Substitutions in a minibinder against a bacterial thioesterase

The target was a bacterial thioesterase, or possibly one domain of it, with the sequence: MKLPMPGPVHRTSCRVLYGDTDAAGVVYYANYLRFFEKGRTEYMRDLVVTYREIESLGLLLPVIECYSRYKAPAAYDDLLIIETTLTELKNVSCRFNYRIYRNDSDESKTLLAKGYTVHASVNRAGKLTRLPPQLLEKLAKILSVPK

The starting binder had the sequence: MARNRVYVRDIPTRDEDGNTFIVRVTPEQFPDGDVALRVRLISVSDKNRLPLEFQRQFDRHLASGDLFLDDLSPSDASRGFTVVKVVDEDPDDD

The two are predicted to dock like this:
């Protein structure tokens, strides 16, 4: 499955800690979903608005679909580069694509995982709720940027 | 010719108010040894509302210790998965 990374692509990094690994010393598959969350959290902070600000408006963006394909393992002390991009926007949903690399050197990285998440916009009671016009405008501008 | 294997399990869930939803879990095993997981909401009883426990239940399936992607096999009926297709995979052109 192709998972394109249309621009802009946001990058953030994190170091693999002992708490991220299983008894064999490798990152458990489920923790890659937490890495996706880190990536989209910083994406929104840097390019849009924080999730805290969205929640202050009474909105939540739960994950209603998630996909991850695992290409290579990660281990303690690996430096992970988390790439995140917005790929789809609707009135009550959005989609992010991700790639996670291990930084091997200044000139080399290894793809560890790729995937996507789809989010629904709901209020605190779980009712589907349109994204505010100001938020929709910011997200739509991002999708209109040529790659 | 190398082929991937796609599994499916539909997990019906009911909240305390009798609202229902179905989560589809779709593991995939690739000939090159890669594994993948998709977890998707495919049905809700109230189209305008996610149940309050939805995110917790969805996250449980994402983080499932019950789903060992490397160990899943076609004969593992005890886990409730059915092989839905064995296909030639399109190239992974990252």
């Amino acid at each position: 499955m192709k998972l394109p990374m249309p621009g802009p692509v946001h990058r953030t990094s994190c170091r693999v800690l002992y708490g991220d690994t299983d008894a064999a010393g490798v990152v458990y598959y489920a923790n890659y979903l937490r890495f996706f969350e880190k990536g989209r959290t910083e994406y929104m902070r840097d390019l849009v608005v924080t999730y805290r600000e969205i929640e202050s408006l009474g909105l939540l963006l739960p994950v209603i679909e998630c996909y991850s394909r695992y290409k290579a393992p990660a281990a303690y002390d690996d430096l992970l580069i988390i790439e995140t991009t917005l790929t789809e926007l609707k009135n009550v949903s959005c989609r992010f694509n991700y790639r996670i690399y291990r930084n091997d050197s200044d000139e080399s990285k290894t793809l560890l995982a790729k995937g996507y998440t789809v989010h629904a916009s709901v209020n605190r009671a779980g009712k589907l709720t349109r994204l505010p016009p100001q938020l929709l405008e910011k997200l739509a501008k991002i999708l209109s940027v040529p790659k | 010719m190398a082929r991937n294997r796609v599994y499916v399990r539909d997990i019906p869930t009911r909240d305390e108010d009798g609202n229902t939803f179905i989560v589809r879990v779709t593991p995939e095993q690739f000939p090159d040894g890669d594994v993948a997981l998709r977890v998707r909401l495919i049905s809700v009883s109230d189209k305008n509302r996610l149940p309050l426990e939805f995110q917790r239940q969805f996250d449980r399936h994402l983080a499932s210790g019950d789903l060992f992607l490397d160990d899943l096999s076609p004969s593992d009926a005890s886990r409730g998965f059915t092989v839905v297709k064995v296909v030639d995979e399109d190239p992974d052109d990252d």

All structures and effects on binding below are estimates from structure prediction, and none was measured.

The first variant changed binder V to E at position 39 and L to Y at position 41. In the binder's third strand, V39 and L41 formed backbone hydrogen bonds with target C66 and I64, respectively, and L41 also lay against I64. With both substitutions, affinity was predicted to fall sharply. No reliable complex emerged, perhaps because added charge or polarity disturbed the strand pairing. The starting binder remained the working design.

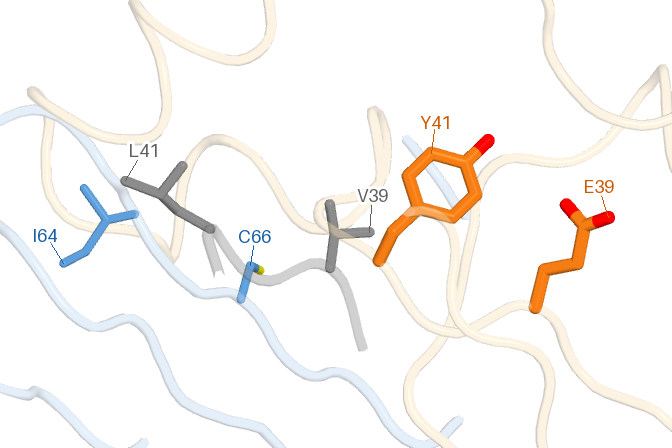
V to E at 39 and L to Y at 41, overlaid on the earlier pose near target I64 and C66, with old side chains gray, new ones orange and target residues blue. Throughout, dashed lines are the polar contacts of just the one model drawn; only those that persist from model to model count as bonds in the text.

Variant 2 changed R to Y at position 40 and F to K at position 58. Binder R40 touched target E65, while F58, in the helix, covered target V63, I64 and E65. Placed in the working design, the pair shifted predicted binding very unfavorably. The binder could not be positioned with confidence. Lysine plausibly replaced a nonpolar ring poorly, although removing the positive charge beside E65 may also have mattered.

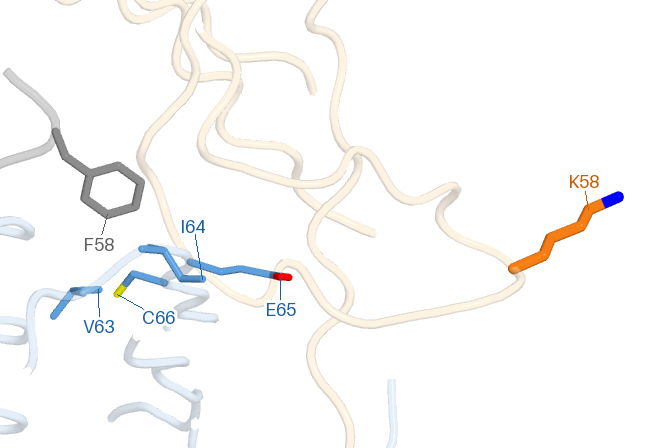
F to K at 58, overlaid on the earlier pose near target V63, I64, E65 and C66.

Variant 3 changed V to E at position 35 and D to A at position 94. Binder V35 rested against target Y29 and Y70, and the terminal D94 formed salt bridges with target R99 and K114. The predicted change in binding was a decrease. E35 kept the backbone bond to Y70 and hydrogen-bonded to Y29, but A94 made no lasting contact. The lost salt bridges may have outweighed the new bond.

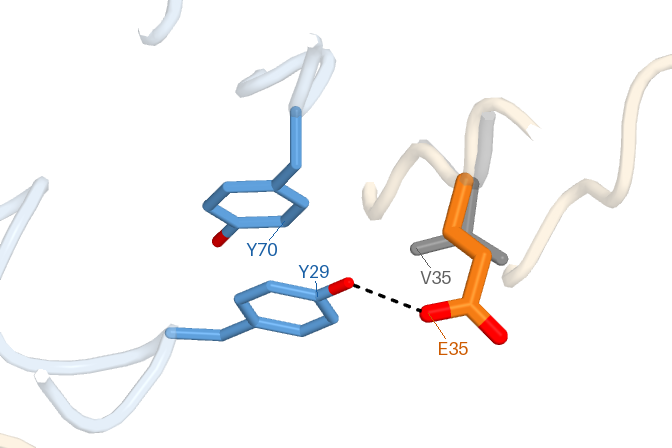
V to E at 35, with target Y29 and Y70.

Variant 4 changed V to I at position 35, beside the same target tyrosines, and L to S at position 52, where a loop leucine touched target A125. The modelled interface was about as good as the working design's, which was retained. I35 kept only the backbone bond to Y70, and S52 had no steady partner, suggesting that the original side-chain contacts were dispensable.

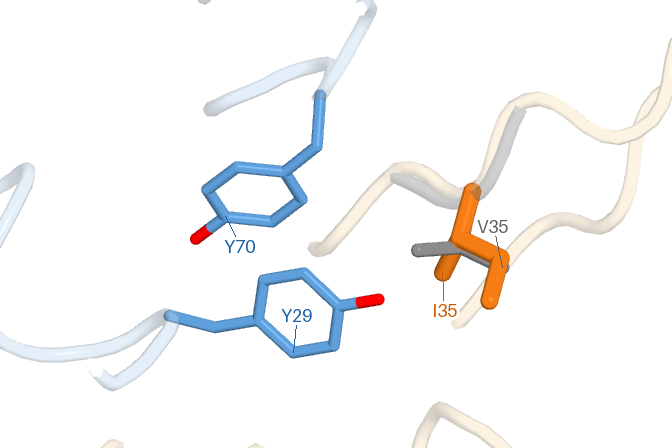
V to I at 35, with target Y29 and Y70.

Variant 5 changed F to Y at position 30 and E to D at position 53. Binder F30, in the second strand, lay against target R69, while E53 had no steady contact. The binder carrying both was expected to lose affinity. Y30 kept R69 and added a hydrogen bond to target Y67, but binder F54, Q55 and F58 lost contacts along target P62 to I64. The helix may have settled less well.

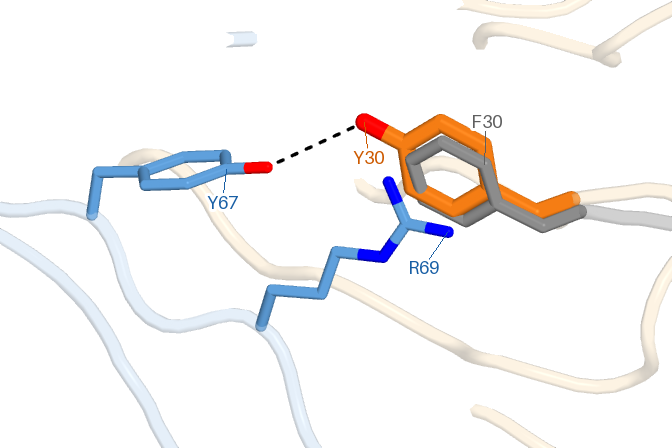
F to Y at 30, with target Y67 and R69.

Variant 6 changed L to V at position 41 and F to M at position 54. Both original residues packed against target I64, one from the strand and one from the helix. Together, the substitutions weakened predicted binding greatly. No dependable pose was found. Both were nonpolar, so the size and shape of the cover over I64 probably mattered.

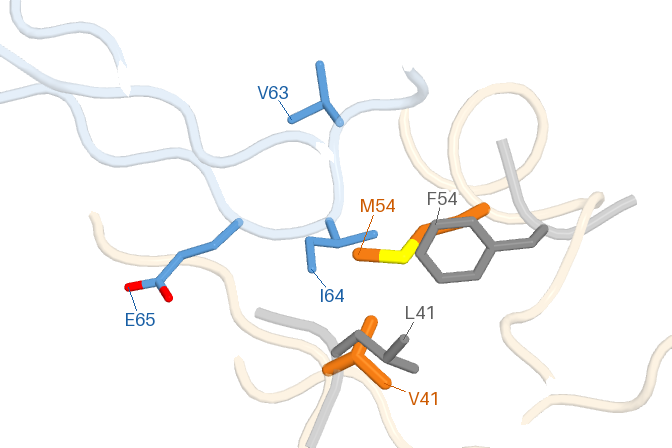
F to M at 54 and L to V at 41, overlaid on the earlier pose near target V63, I64 and E65.

Variant 7 changed D to E at positions 34 and 70. Binder D34 formed salt bridges with target R69 and K71, and D70, in the helix, touched target Y29. The computed result was a large decrease in binding. E34 kept both bridges, but E70 left Y29, and binder F54 and F58 lost target I64. Longer side chains may have displaced the helix despite the unchanged charge.

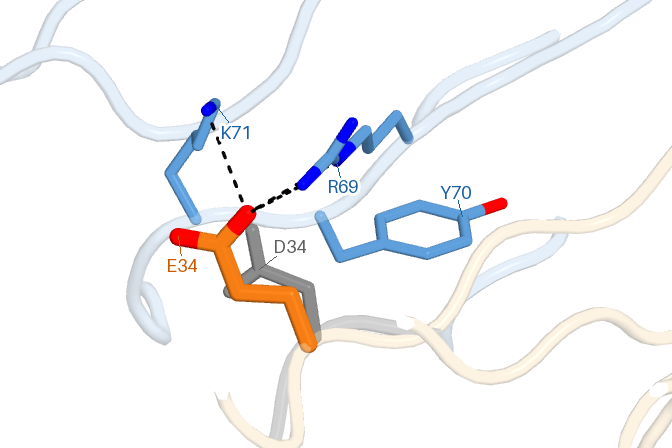
D to E at 34, with target R69, Y70 and K71.

Variant 8 changed A to L at position 36 and F to I at position 54. Binder A36 sat against target Y67 and R69, and F54 against target I64. The predicted interface was far worse than the working design's. No credible complex formed. Leucine may have crowded the paired strands, or isoleucine may have covered I64 less well than the ring.

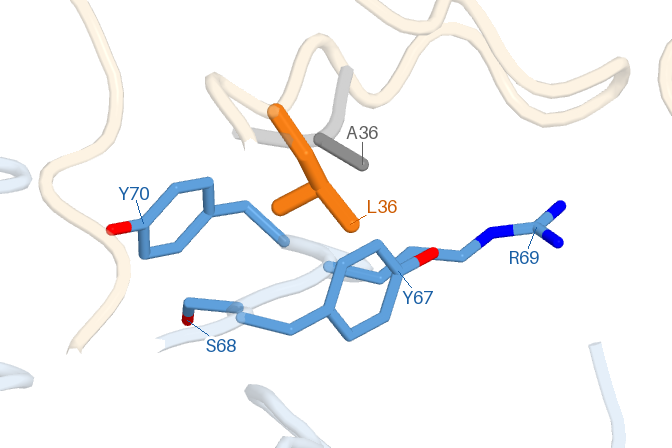
A to L at 36, overlaid on the earlier pose near target Y67, S68, R69 and Y70.

Variant 9 changed F to L at position 30 and L to S at position 37. Binder F30 touched target R69, and the L37 backbone bonded to target S68. With this pair, affinity was expected to drop steeply. The binder's placement became uncertain. Serine could still make the backbone bond, so lost nonpolar support for the strand, or loss of the ring beside R69, seemed likelier causes.

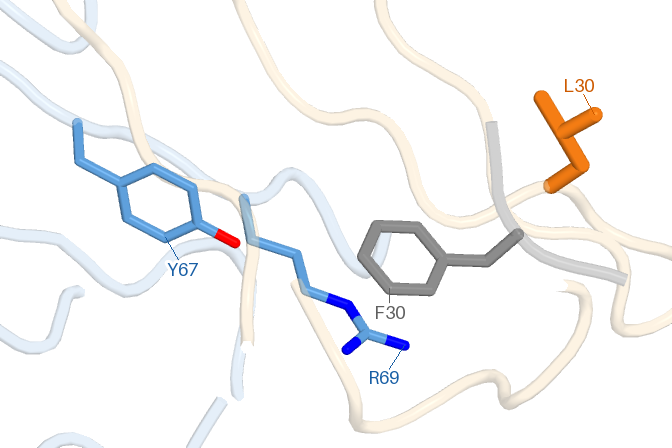
F to L at 30, overlaid on the earlier pose near target Y67 and R69.

Variant 10 changed F to G at position 30 and A to S at position 63. Binder F30 leaned on target R69, while A63, in the helix, grazed target A30. In the working design, these substitutions moved predicted binding far downward. G30 hardly reached R69, S63 only brushed target Y28, and binder D32 lost its salt bridge to R69. The ring may have helped position that arginine.

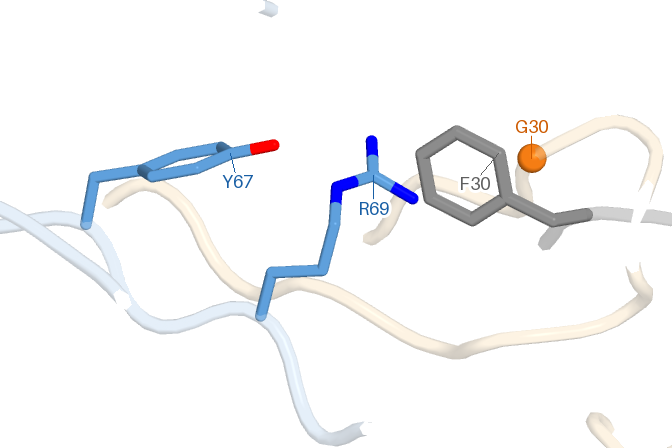
F to G at 30, with target Y67 and R69.

Variant 11 changed R to K at position 40 and L to A at position 67. Binder R40 lay against target E65, and L67, in the helix, had no steady contact. The predicted change in binding was an increase, and this became the working design. K40 kept a positive charge against E65, A67 made no contact, and binder D66 gained a hydrogen bond to target Y70. The smaller A67 may have let the helix settle, but neither substitution was tested alone.

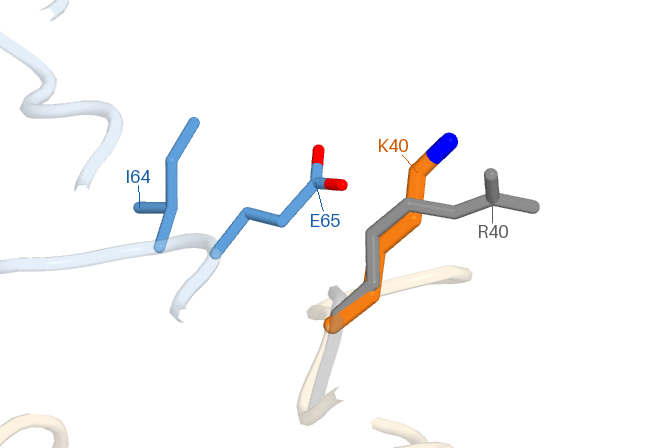
R to K at 40, with target I64 and E65.

Variant 12 changed S to D at position 45 and D to P at position 70. Binder S45, in a loop, had no steady partner, while D70 touched target Y29. The modelled interface was much poorer than the working design's. Neither new residue engaged the target, and binder R49 lost target G126 and K127 while F54 lost I64. Proline may have distorted the helix, or the new charge unsettled the loop.

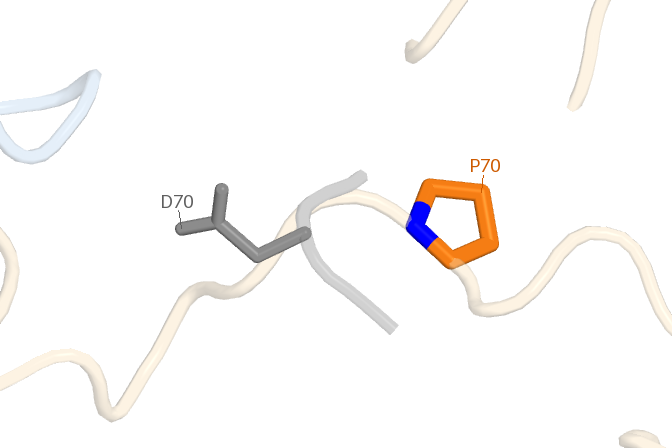
D to P at 70, with the old binder overlaid on the new pose and no target residue close enough to draw.

Variant 13 changed L to W at position 41 and L to M at position 52. Binder L41 bonded to and packed against target I64, while L52 skimmed target R124 and A125. Carrying both, the binder was predicted to lose affinity. W41 kept the I64 contacts and M52 grazed A125, but binder D66 and D70 lost their links to target Y70 and Y29. Tryptophan may have been too bulky, though the contacts gave no clear explanation.

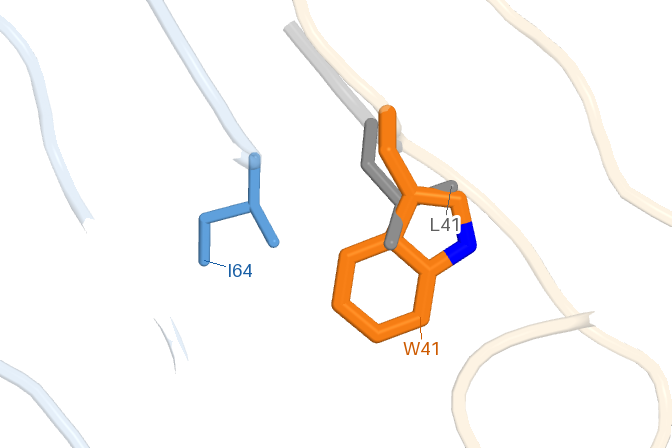
L to W at 41, with target I64.

Variant 14 changed R to K at positions 38 and 49. Binder R38 formed a salt bridge with target E65, touched Y67 and hydrogen-bonded to Y116. Binder R49 lay along target G126 and K127 and bonded to the A125 backbone. The pair left predicted binding about where it was and was not kept. The lysines lost both hydrogen bonds but preserved the bridge and packing, which probably mattered more.

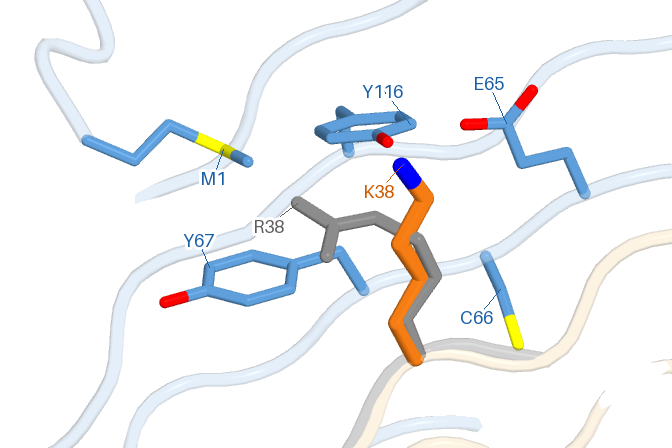
R to K at 38, with target M1, E65, C66, Y67 and Y116.

Variant 15 changed F to I at position 21 and D to S at position 70. Binder F21, in the second strand, had no steady target contact, while D70 touched target Y29. The computed effect on binding was a large decrease. Neither new residue made contact, the binder shifted, and its L62 and D66 lost contacts with target C66, Y29 and Y70. Either substitution could have altered how the helix was held.

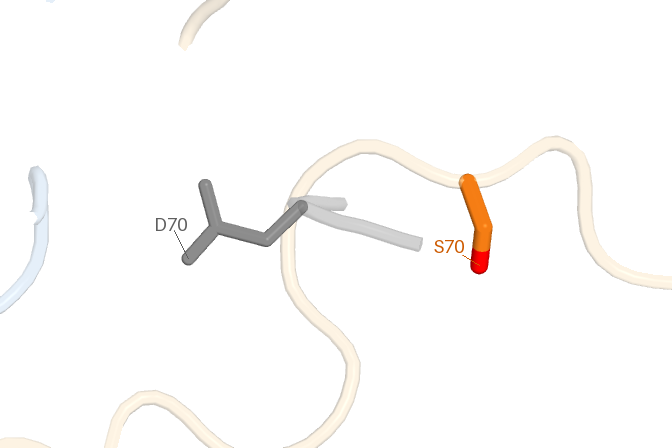
D to S at 70, with the old binder overlaid on the new pose and no target residue close enough to draw.

Variant 16 changed L to K at position 41 and L to M at position 69. Binder L41 packed against target I64, and L69, in the helix, against target Y29 and Y70. The predicted interface fell far below the working design's. No trustworthy pose remained. A charge beside nonpolar I64 was the likelier cause, although methionine could have contributed.

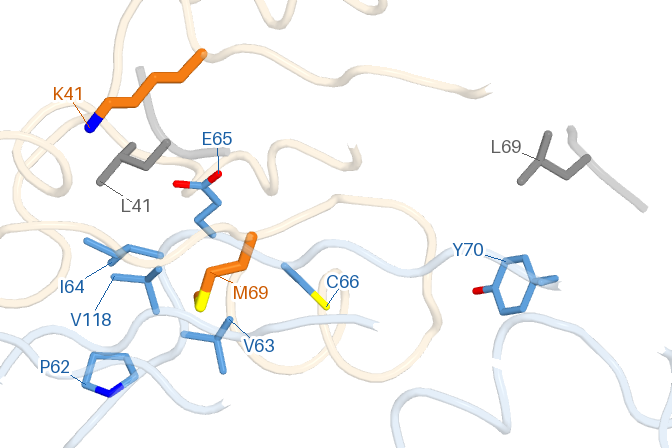
L to M at 69 and L to K at 41, overlaid on the earlier pose near target P62 to C66, Y70 and V118.

Variant 17 changed L to F at position 41 and D to I at position 66. Binder L41 adjoined target I64, while D66 touched target Y29 and A30 and hydrogen-bonded to Y70. With both, affinity was expected to hold roughly steady, and the working design stayed. F41 kept the I64 contacts, and I66 touched target Y28, Y29 and A30. Nonpolar packing may have compensated for the missing hydrogen bond.

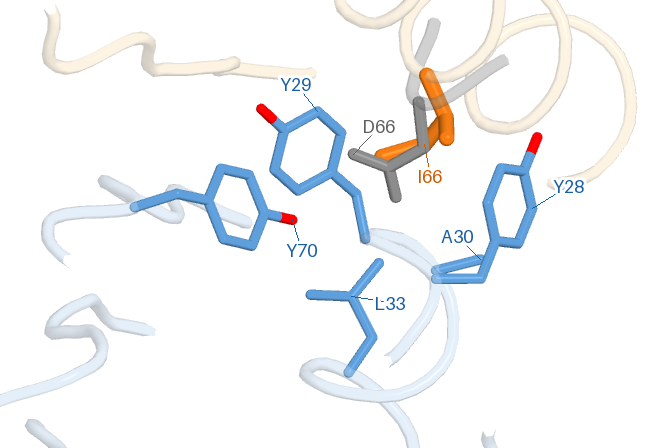
D to I at 66, with target Y28, Y29, A30, L33 and Y70.

Variant 18 changed M to S at position 1 and D to A at position 66. Binder M1 had no steady contact, while D66 met target Y29, A30 and Y70. The pair shifted predicted binding favorably and was adopted. S1 made no contact, A66 kept Y29 and A30 without the Y70 bond, and binder V39 and F58 gained packing against target C66. A small, uncharged, helix-favoring residue may have allowed a closer fit, although its effect was not isolated.

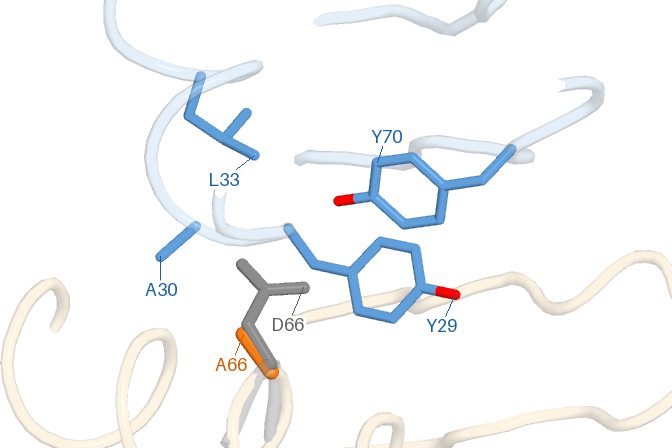
D to A at 66, with target Y29, A30, L33 and Y70.

Variant 18 was the best design overall, with a confidently modelled interface and better predicted binding than the start. It carried M to S at position 1, R to K at position 40, D to A at position 66 and L to A at position 67.

Its sequence was: SARNRVYVRDIPTRDEDGNTFIVRVTPEQFPDGDVALRVKLISVSDKNRLPLEFQRQFDRHLASGAAFLDDLSPSDASRGFTVVKVVDEDPDDD

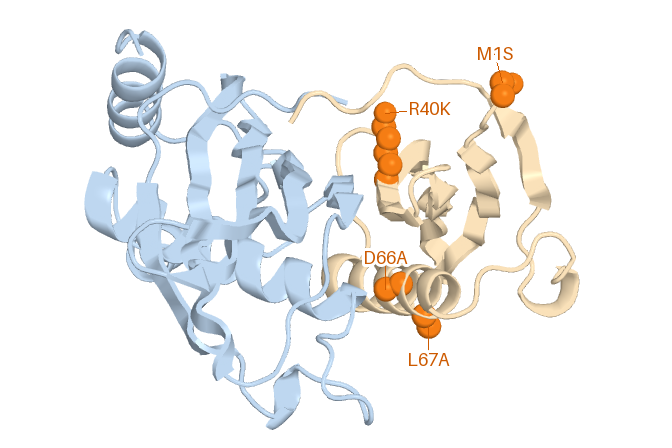
The final complex, with the target pale blue, the binder pale orange and side chains differing from the start as orange spheres.

The predictions favored a binder strand whose positions 35, 37, 39 and 41 paired with the backbone of target Y70, S68, C66 and I64. These positions were best left nonpolar, with leucine or phenylalanine at 41 and a small residue at 36. In the helix, the favored design had F54 and F58 over target I64, L62 near target L33 and C66, and A66, L69 and D70 beside target Y29. Binder loop residues 48 to 50 held target A125 to L128.

The favored charges complemented the target: basic binder residues at 38 and 40 faced E65, and aspartates at 32, 34 and 92 to 94 met K2, R69, K71, R99 and K114, with binder F30 against R69. Binder positions 35, 38, 49 and 52 tolerated some change. The predictions argued against charges at binder positions 39, 41 and 58, and against replacing F30, F54 or D70. Because every variant paired two substitutions, these preferences for single positions remained inferences.